The target is shikimate kinase from Mycoplasmatota.

Target sequence: MTNLINIFGSSGSGSTTLAKEISNKYDYYHIDVDDVLWEKTDPPFTSRRSDIKAREYLLKELLGKNKVVISGSLVGFGDDIKKDINLFVFINLDIETRIKRIEIRERERFGKRVLPGGDLYQKHMDFLEWVSNYETNPEYIRSRKQHLLWLEGVKCPVLKVTEELSINELMALVKPFI

Starting minibinder: YGLAVEAGRRGNKPRQAVDVIDPDTGEVLLKIRAVTTDQVARVRDASDSLDELRALAAEFEALQ

In silico complex, binder last:
Amino acid sequence: MTNLINIFGSSGSGSTTLAKEISNKYDYYHIDVDDVLWEKTDPPFTSRRSDIKAREYLLKELLGKNKVVISGSLVGFGDDIKKDINLFVFINLDIETRIKRIEIRERERFGKRVLPGGDLYQKHMDFLEWVSNYETNPEYIRSRKQHLLWLEGVKCPVLKVTEELSINELMALVKPFI
Amino acid sequence: YGLAVEAGRRGNKPRQAVDVIDPDTGEVLLKIRAVTTDQVARVRDASDSLDELRALAAEFEALQ
């Protein structure tokens, strides 16, 4: 029985969507790493917890939970629980696919505000650049290299998804390990 | 034995490849290519027997 799952990948990979589906179908408690790393503020993503405090928050969230799915990368603050993870899912999609998904999602959410002339256009473009840096950043910063190295030497099953799959196809891939 | 599964597509169906890994050294001992989700479940069930994993790999290769 798999008690602790970590699903991760760069923005636009769909890791939170898959984690929510696993949570709904198999009754896993869902922890979103964004909630672990960032204090709840207005606006959001303003006050990042230190790695020590993020680790403490994560351990509190895990306490007393039988089945947990964590969406997002644990690198840097979750190293201590890495050995306790029973399934890793790395959604490793190419940058064009991820950018397309992000553009669609932000256009649906914000409309013309993310287009040239809109008040969120520059923030949208800055975010796309940050997402693109995943491709070229070295292993000590959020990157494809960092995530691939994170997975070296793990003892549990690792699923790497390299092509765009539907939510139903992804759920079928995880089923043998749940 | 460790299992590293890589998932992609062949035609309209998801296809997977499984690396069987020595848990002590990290060495890839066996590569099982072009498997279905049902075949991955059989690999999972055999994951503590390298002889059985090799037999499955041969069986799946013959089905290609």
């Amino acid at each position: 029985m798999t008690n602790l799952i970590n699903i991760f990948g760069s923005s636009g990979s769909g890791s939170t969507t898959l984690a929510k589906e696993i949570s709904n179908k198999y009754d896993y408690y869902h922890i979103d790493v964004d909630d672990v790393l960032w204090e709840k503020t207005d606006p959001p993503f303003t006050s990042r917890r230190s790695d020590i405090k993020a680790r403490e928050y994560l351990l509190k969230e895990l306490l007393g939970k039988n089945k947990v799915v964590i969406s997002g990368s644990l690198v840097g603050f979750g190293d201590d629980i890495k050995k306790d993870i029973n399934l890793f899912v790395f959604i490793n999609l190419d940058i064009e696919t991820r950018i397309k998904r992000i553009e669609i999602r932000e256009r649906e959410r914000f409309g013309k505000r993310v287009l040239p002339g809109g008040d969120l256009y520059q923030k949208h473009m800055d975010f796309l650049e940050w997402v693109s840096n995943y491709e070229t950043n070295p292993e000590y910063i959020r990157s494809r290299k960092q995530h691939l190295l994170w997975l070296e030497g793990v003892k549990c099953p690792v699923l790497k998804v390299t092509e765009e799959l539907s939510i139903n196809e992804l759920m079928a891939l995880v089923k043998p390990f749940i | 034995y460790g299992l590293a599964v890589e998932a992609g597509r062949r035609g309209n169906k998801p296809r997977q490849a499984v690396d069987v890994i020595d848990p002590d050294t990290g060495e890839v001992l066996l590569k099982i290519r072009a498997v279905t989700t049902d075949q991955v479940a059989r690999v999972r069930d055999a994951s503590d027997s390298l002889d059985e994993l090799r037999a499955l790999a041969a069986e799946f290769e013959a089905l290609q």

All the structures and binding outcomes that follow are computed, and none has been measured.

If the binder carried R9Q, would its predicted binding strengthen? Its Arg9 forms a salt bridge with the target's Glu169, rests against Glu163, and hydrogen bonds to Glu163 and the Glu164 backbone. No, predicted binding weakens, and the starting design remains the running best. The mutant cannot be placed reliably on the target. Neutral glutamine probably suits this acidic patch less well than a long, positive side chain.

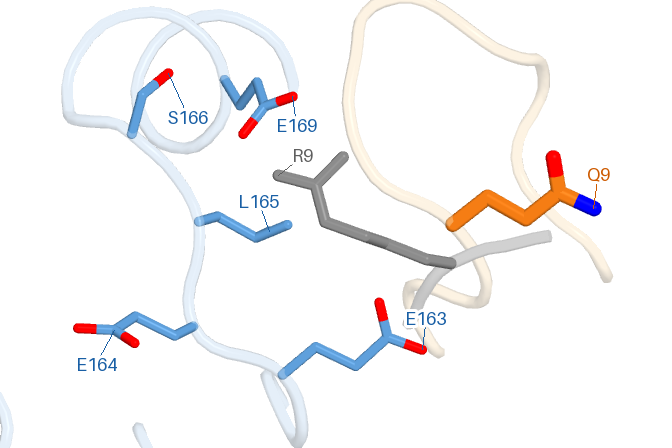
R9Q beside target Glu163, Glu164 and Glu169, with the old side chain gray, the new one orange and target residues blue. Each close-up shows one of several predicted models, with close polar atoms joined by dashes; some don't hold up in repeat predictions, and the text doesn't count them.

Does predicted binding go down after E6Y+R9L? The binder's Glu6 lies against the target's Thr162, while Arg9 pairs with Glu169. Yes, it goes down, and again the pose is uncertain. Leucine cannot form a salt bridge, a plausible cause, although the tyrosine may share the blame.

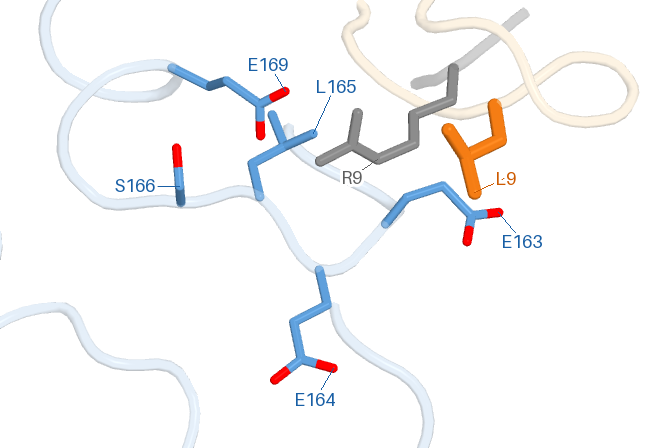
R9L near target Glu163, Leu165 and Glu169.

Is A4N+G8T+Q16Y predicted to bind better than the running best, worse, or the same? The binder's Ala4 only grazes the target's Val158, Gly8 brushes Thr162 and Glu163, and Gln16 leans on Leu173. Better, and all three replacements carry forward. Tyr16 contacts the target's Leu159, Leu173 and Phe177 and hydrogen bonds to the Leu173 backbone. Asn4 and Thr8 make only glancing contact, and binder Ala7 loses its bonds to Thr162. An aromatic ring covering a hydrophobic patch is an appealing explanation, but no replacement is tested alone.

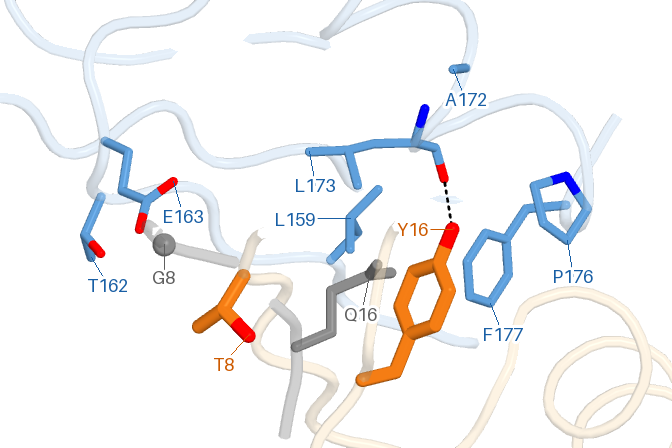
Q16Y and G8T with target Leu159, Thr162, Leu173 and Phe177.

Could G2I boost the predicted affinity? The binder's Gly2 hardly reaches the target's Val154 and Lys155. Yes, predicted affinity rises, and this mutant becomes the running best. Ile2 settles against target Lys155 and Cys156. The pose shifts, restoring binder Ala7's bonds to Thr162 at the cost of some packing elsewhere. Isoleucine probably helps by adding nonpolar surface and by favoring a strand shape more than glycine does.

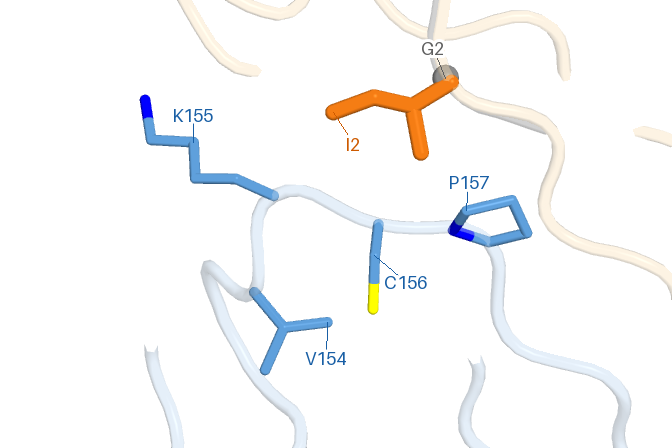
G2I near target Val154, Lys155 and Cys156, with the old binder laid onto the new pose.

Is R9E+D24R+V40I a predicted improvement? In the binder, Arg9 bridges to the target's Glu169, Asp24 skims Lys155, and Val40 rests on Phe177. No, it is a large step backward, with no dependable pose. Glu9 would face target glutamates and Arg24 a target lysine, so repulsion is a likely cause, though the three effects cannot be separated.

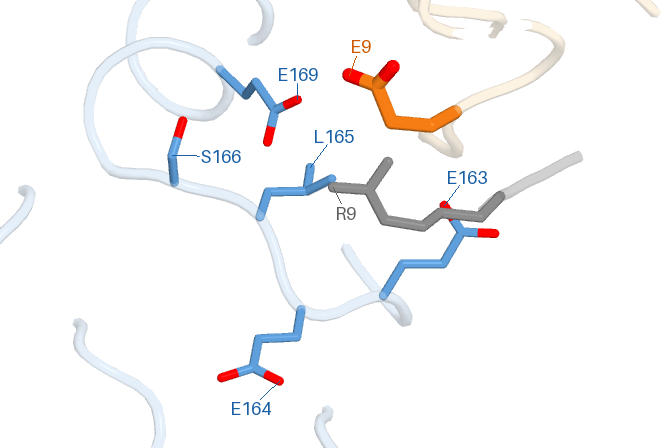
R9E among target Glu163, Glu164 and Glu169.

Would predicted binding strengthen if the binder carried K31L? Its Lys31, on the third strand, has no lasting contact with the target. No, predicted binding weakens sharply, and the mutant is set aside. Leu31 also stays clear of the target, and the only new contact joins binder Pro14 to target Leu165. The contacts do not explain the loss.

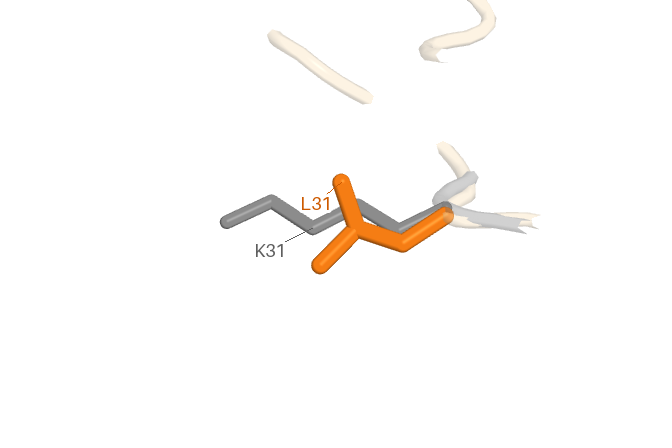
K31L, with no target residue near enough to draw.

Does K31L+R44Q lower predicted binding? The binder's Lys31 lies away from the interface, while Arg44, on the first helix, sits against the target's Pro176 and Phe177. No, it goes up greatly, and both replacements join the running best. Gln44 keeps only the Phe177 contact. Elsewhere, binder Asn4 hydrogen bonds to the target's Val158 backbone, and binder Val5 reaches Phe177. Since K31L alone fares badly, R44Q makes the difference in this setting, perhaps by letting the first strand seat more snugly.

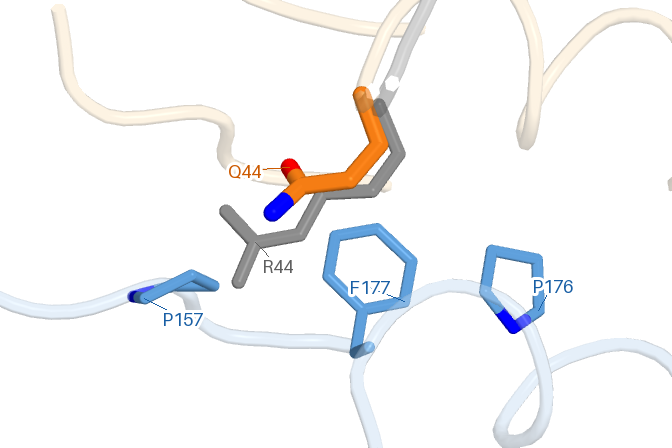
R44Q beside target Pro157, Pro176 and Phe177.

How does R9M+P14S compare with the running best in predicted binding? The binder's Arg9 engages the target's Glu163, Glu164 and Glu169, and Pro14 lies against Leu165 and Glu169. It is much worse. Met9 holds on to Glu163 but loses the salt bridge and the Glu164 bond, while Ser14 makes no steady contact. Lost charge pairing and lost packing probably both matter.

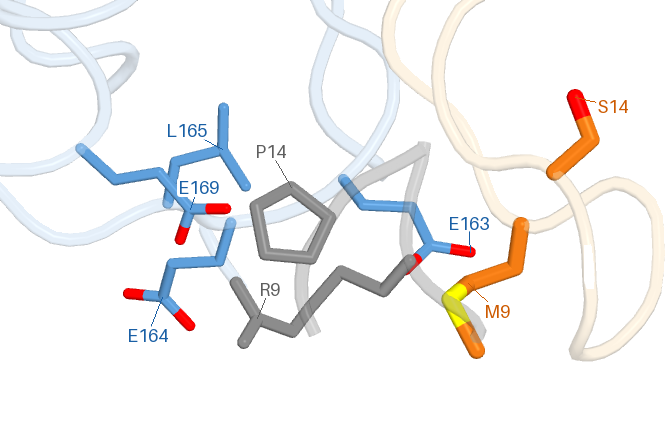
R9M and P14S near target Glu163, Glu164, Leu165 and Glu169.

Could V35Q+Q44R raise the predicted affinity? The binder's Val35 sits in a loop with no persistent target contact, and Gln44 touches the target's Phe177. Yes, predicted affinity improves, and this is the new running best. The restored Arg44 also touches Phe177, and Gln35 stays off the target, so the contacts leave the gain unexplained. Glutamine at 44 is evidently not essential once position 35 changes too.

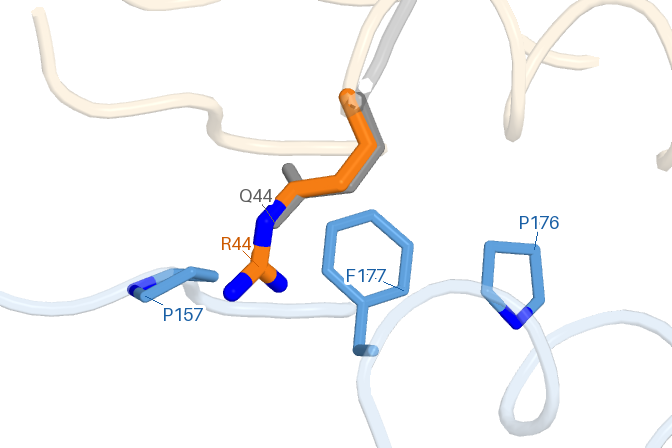
Q44R next to target Pro157, Pro176 and Phe177.

Does V5L+E6S improve on the running best? The binder's Val5 pairs its backbone with the target's Val158 and Lys160 and nestles against Leu159 and Phe177, while Glu6 hydrogen bonds to Thr162. No, it is a large predicted setback. Leu5 keeps the backbone pairing but trades Phe177 for Leu173, and Ser6 loses Thr162. Leucine may fit this spot less well than compact valine, or serine may be too short.

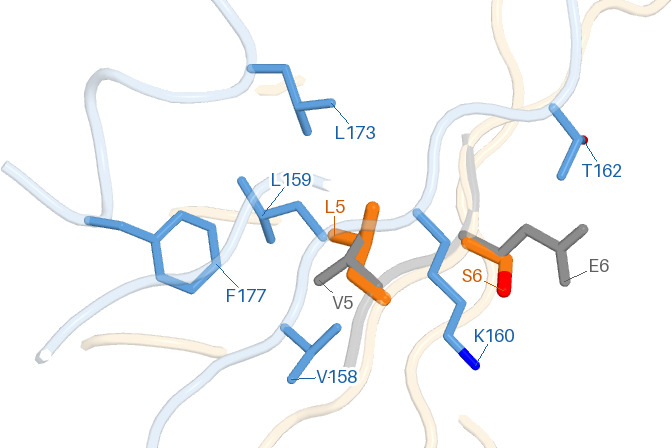
V5L and E6S with target Leu159, Thr162, Leu173 and Phe177.

With R9W, would the binder be predicted to hold on more tightly? Its Arg9 supplies the salt bridge to the target's Glu169 and hydrogen bonds with Glu163 and Glu164. No, predicted binding is far weaker. Trp9 covers target Glu163, Leu165 and Glu169 and still bonds to the Glu164 backbone, but the salt bridge is gone and binder Pro14 loses its packing. Bulk seems a poor substitute for charge, consistent with every other mutant at this position.

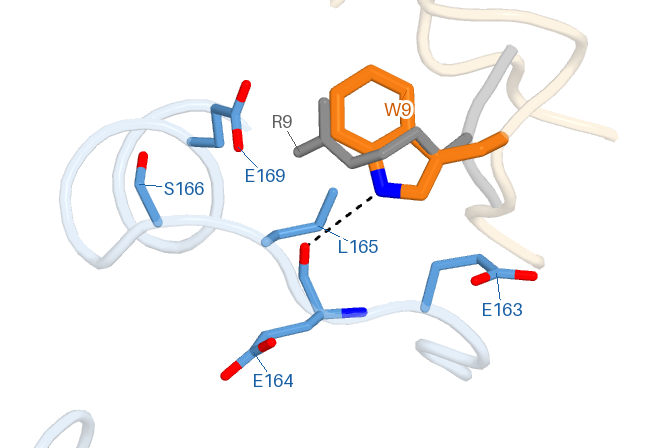
R9W beside target Glu163, Leu165 and Glu169.

Is binding expected to fall after P14G+R44F? The binder's Pro14 rests on the target's Leu165 and Glu169, and Arg44 on Phe177. Yes, it is predicted to fall steeply, and no trustworthy pose emerges. Glycine removes proline's ring and may loosen the second strand, but the phenylalanine could also be responsible.

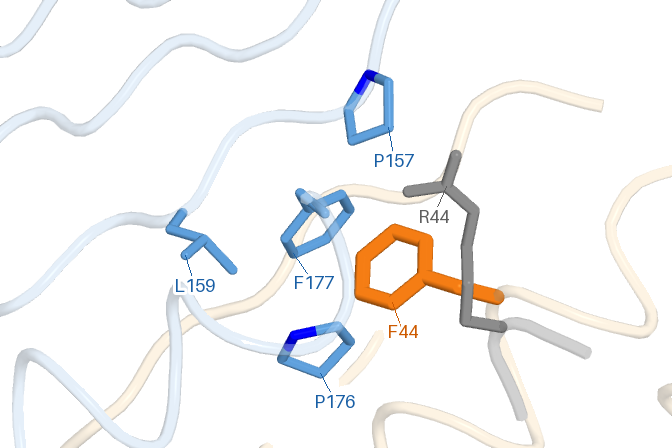
R44F near target Leu159, Pro176 and Phe177.

Is L3K predicted to bind better, worse, or about the same? The binder's Leu3 pairs with the target's Val158 through backbone hydrogen bonding. Far worse. Lys3 keeps that pairing and adds packing and a hydrogen bond at target Val154, but its neighbors suffer: Ile2 leaves Lys155 and Asn4 leaves Val158. A charge in these largely nonpolar surroundings may unsettle the start of the strand.

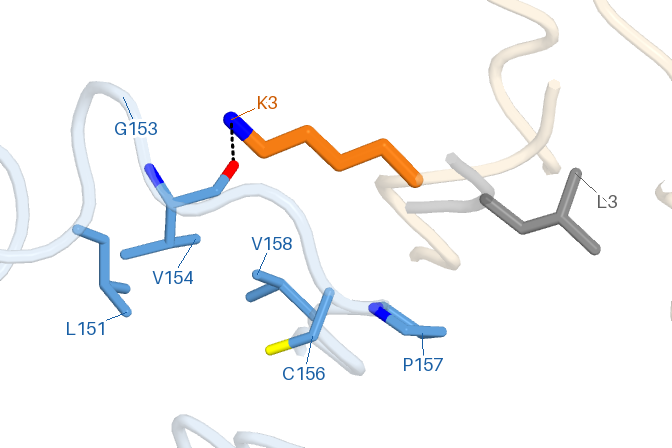
L3K with target Leu151, Val154, Pro157 and Val158.

Might A7F increase the predicted affinity? The binder's Ala7 pairs its backbone with the target's Lys160 and Thr162 and tucks against Val161. No, predicted affinity drops greatly. Phe7 reaches target Leu165 but gives up Val161 and the backbone pairing with Thr162. Binder residues Asn4, Glu6 and Arg9 also lose hydrogen bonds, suggesting that the ring is too large to let the strands lie close.

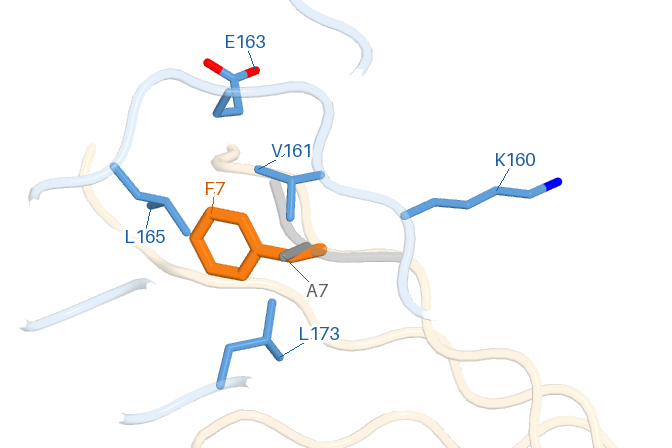
A7F among target Lys160, Val161, Leu165 and Leu173.

Is R44F+Q64E a step forward in predicted binding? The binder's Arg44 touches the target's Phe177, and its terminal Gln64 has no stable contact. No, it is a long step back. Phe44 meets target Pro157 as well as Phe177, and Glu64 stays away. However, binder Leu3, Val5 and Glu6 lose their holds on Val158, Phe177 and Thr162, respectively. The ring may displace the first strand, though neither mutant containing it tests it alone.

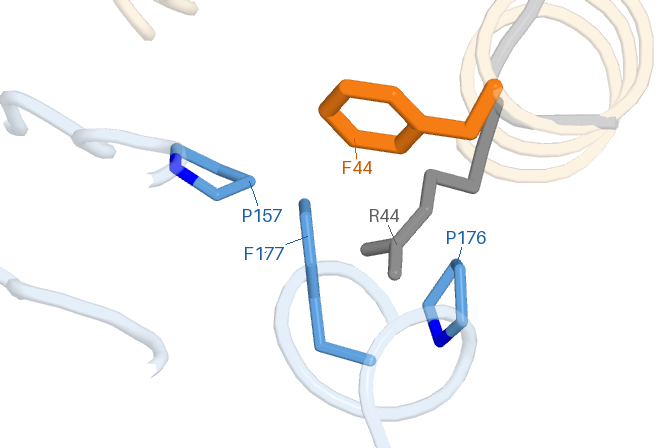
R44F with target Pro157, Pro176 and Phe177.

If the binder carried N4F+T37L, would predicted binding get stronger? Its Asn4 touches the target's Val158 and hydrogen bonds to that residue's backbone, while Thr37 rests on Ala172. No, predicted binding weakens. Phe4 spreads over target Val158 and Lys160 without the hydrogen bond, and Leu37 extends to Leu173. Binder Glu6 gains a salt bridge to Lys160, but Val5, Ala7 and Pro14 each lose contact. The added bulk may disturb the existing fit.

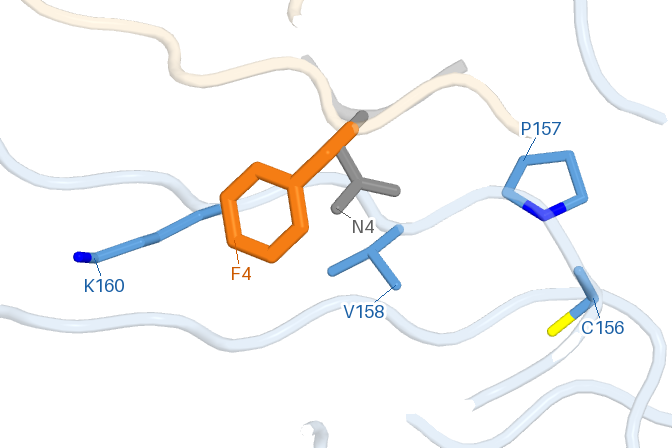
N4F beside target Pro157, Val158 and Lys160.

The best design overall is the mutant produced by V35Q+Q44R, which differs from the start by G2I+A4N+G8T+Q16Y+K31L+V35Q. It is predicted to bind far better than the starting design, and its interface is modelled with confidence.

Final minibinder: YILNVEATRRGNKPRYAVDVIDPDTGEVLLLIRAQTTDQVARVRDASDSLDELRALAAEFEALQ

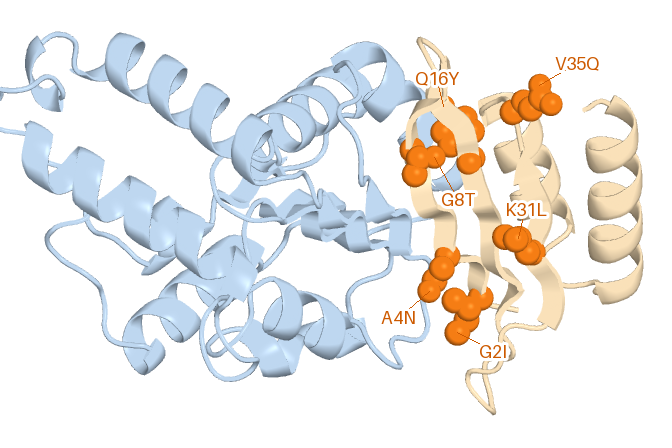
The whole final complex, with the target pale blue, the binder pale orange and side chains that differ from the start as orange spheres.

The predictions favor a binder whose first strand pairs, through positions 3, 5 and 7, with the backbone of the target's Val158, Lys160 and Thr162. Along that strand they favor isoleucine at 2, leucine at 3, compact valine at 5 and small alanine at 7, with Asn4 and Glu6 providing hydrogen bonds. The clearest preference is for arginine at 9, facing the target's acidic Glu163, Glu164 and Glu169. The binder's Pro14 and Tyr16 cover target Leu165 and Leu173, while its helix lays Thr37, Val40 and Ala41 against Ala172, Phe177 and Pro176. Position 44 accepts arginine or glutamine, depending on the rest of the sequence.

The predictions argue against losing the positive charge at 9, placing lysine at 3 or putting a large ring at 7. Less certainly, since these come only in combinations, they disfavor replacing Pro14 and using phenylalanine at 4 or 44. New contacts generally fail to pay off when they cost the salt bridge or the close fit of the paired strands.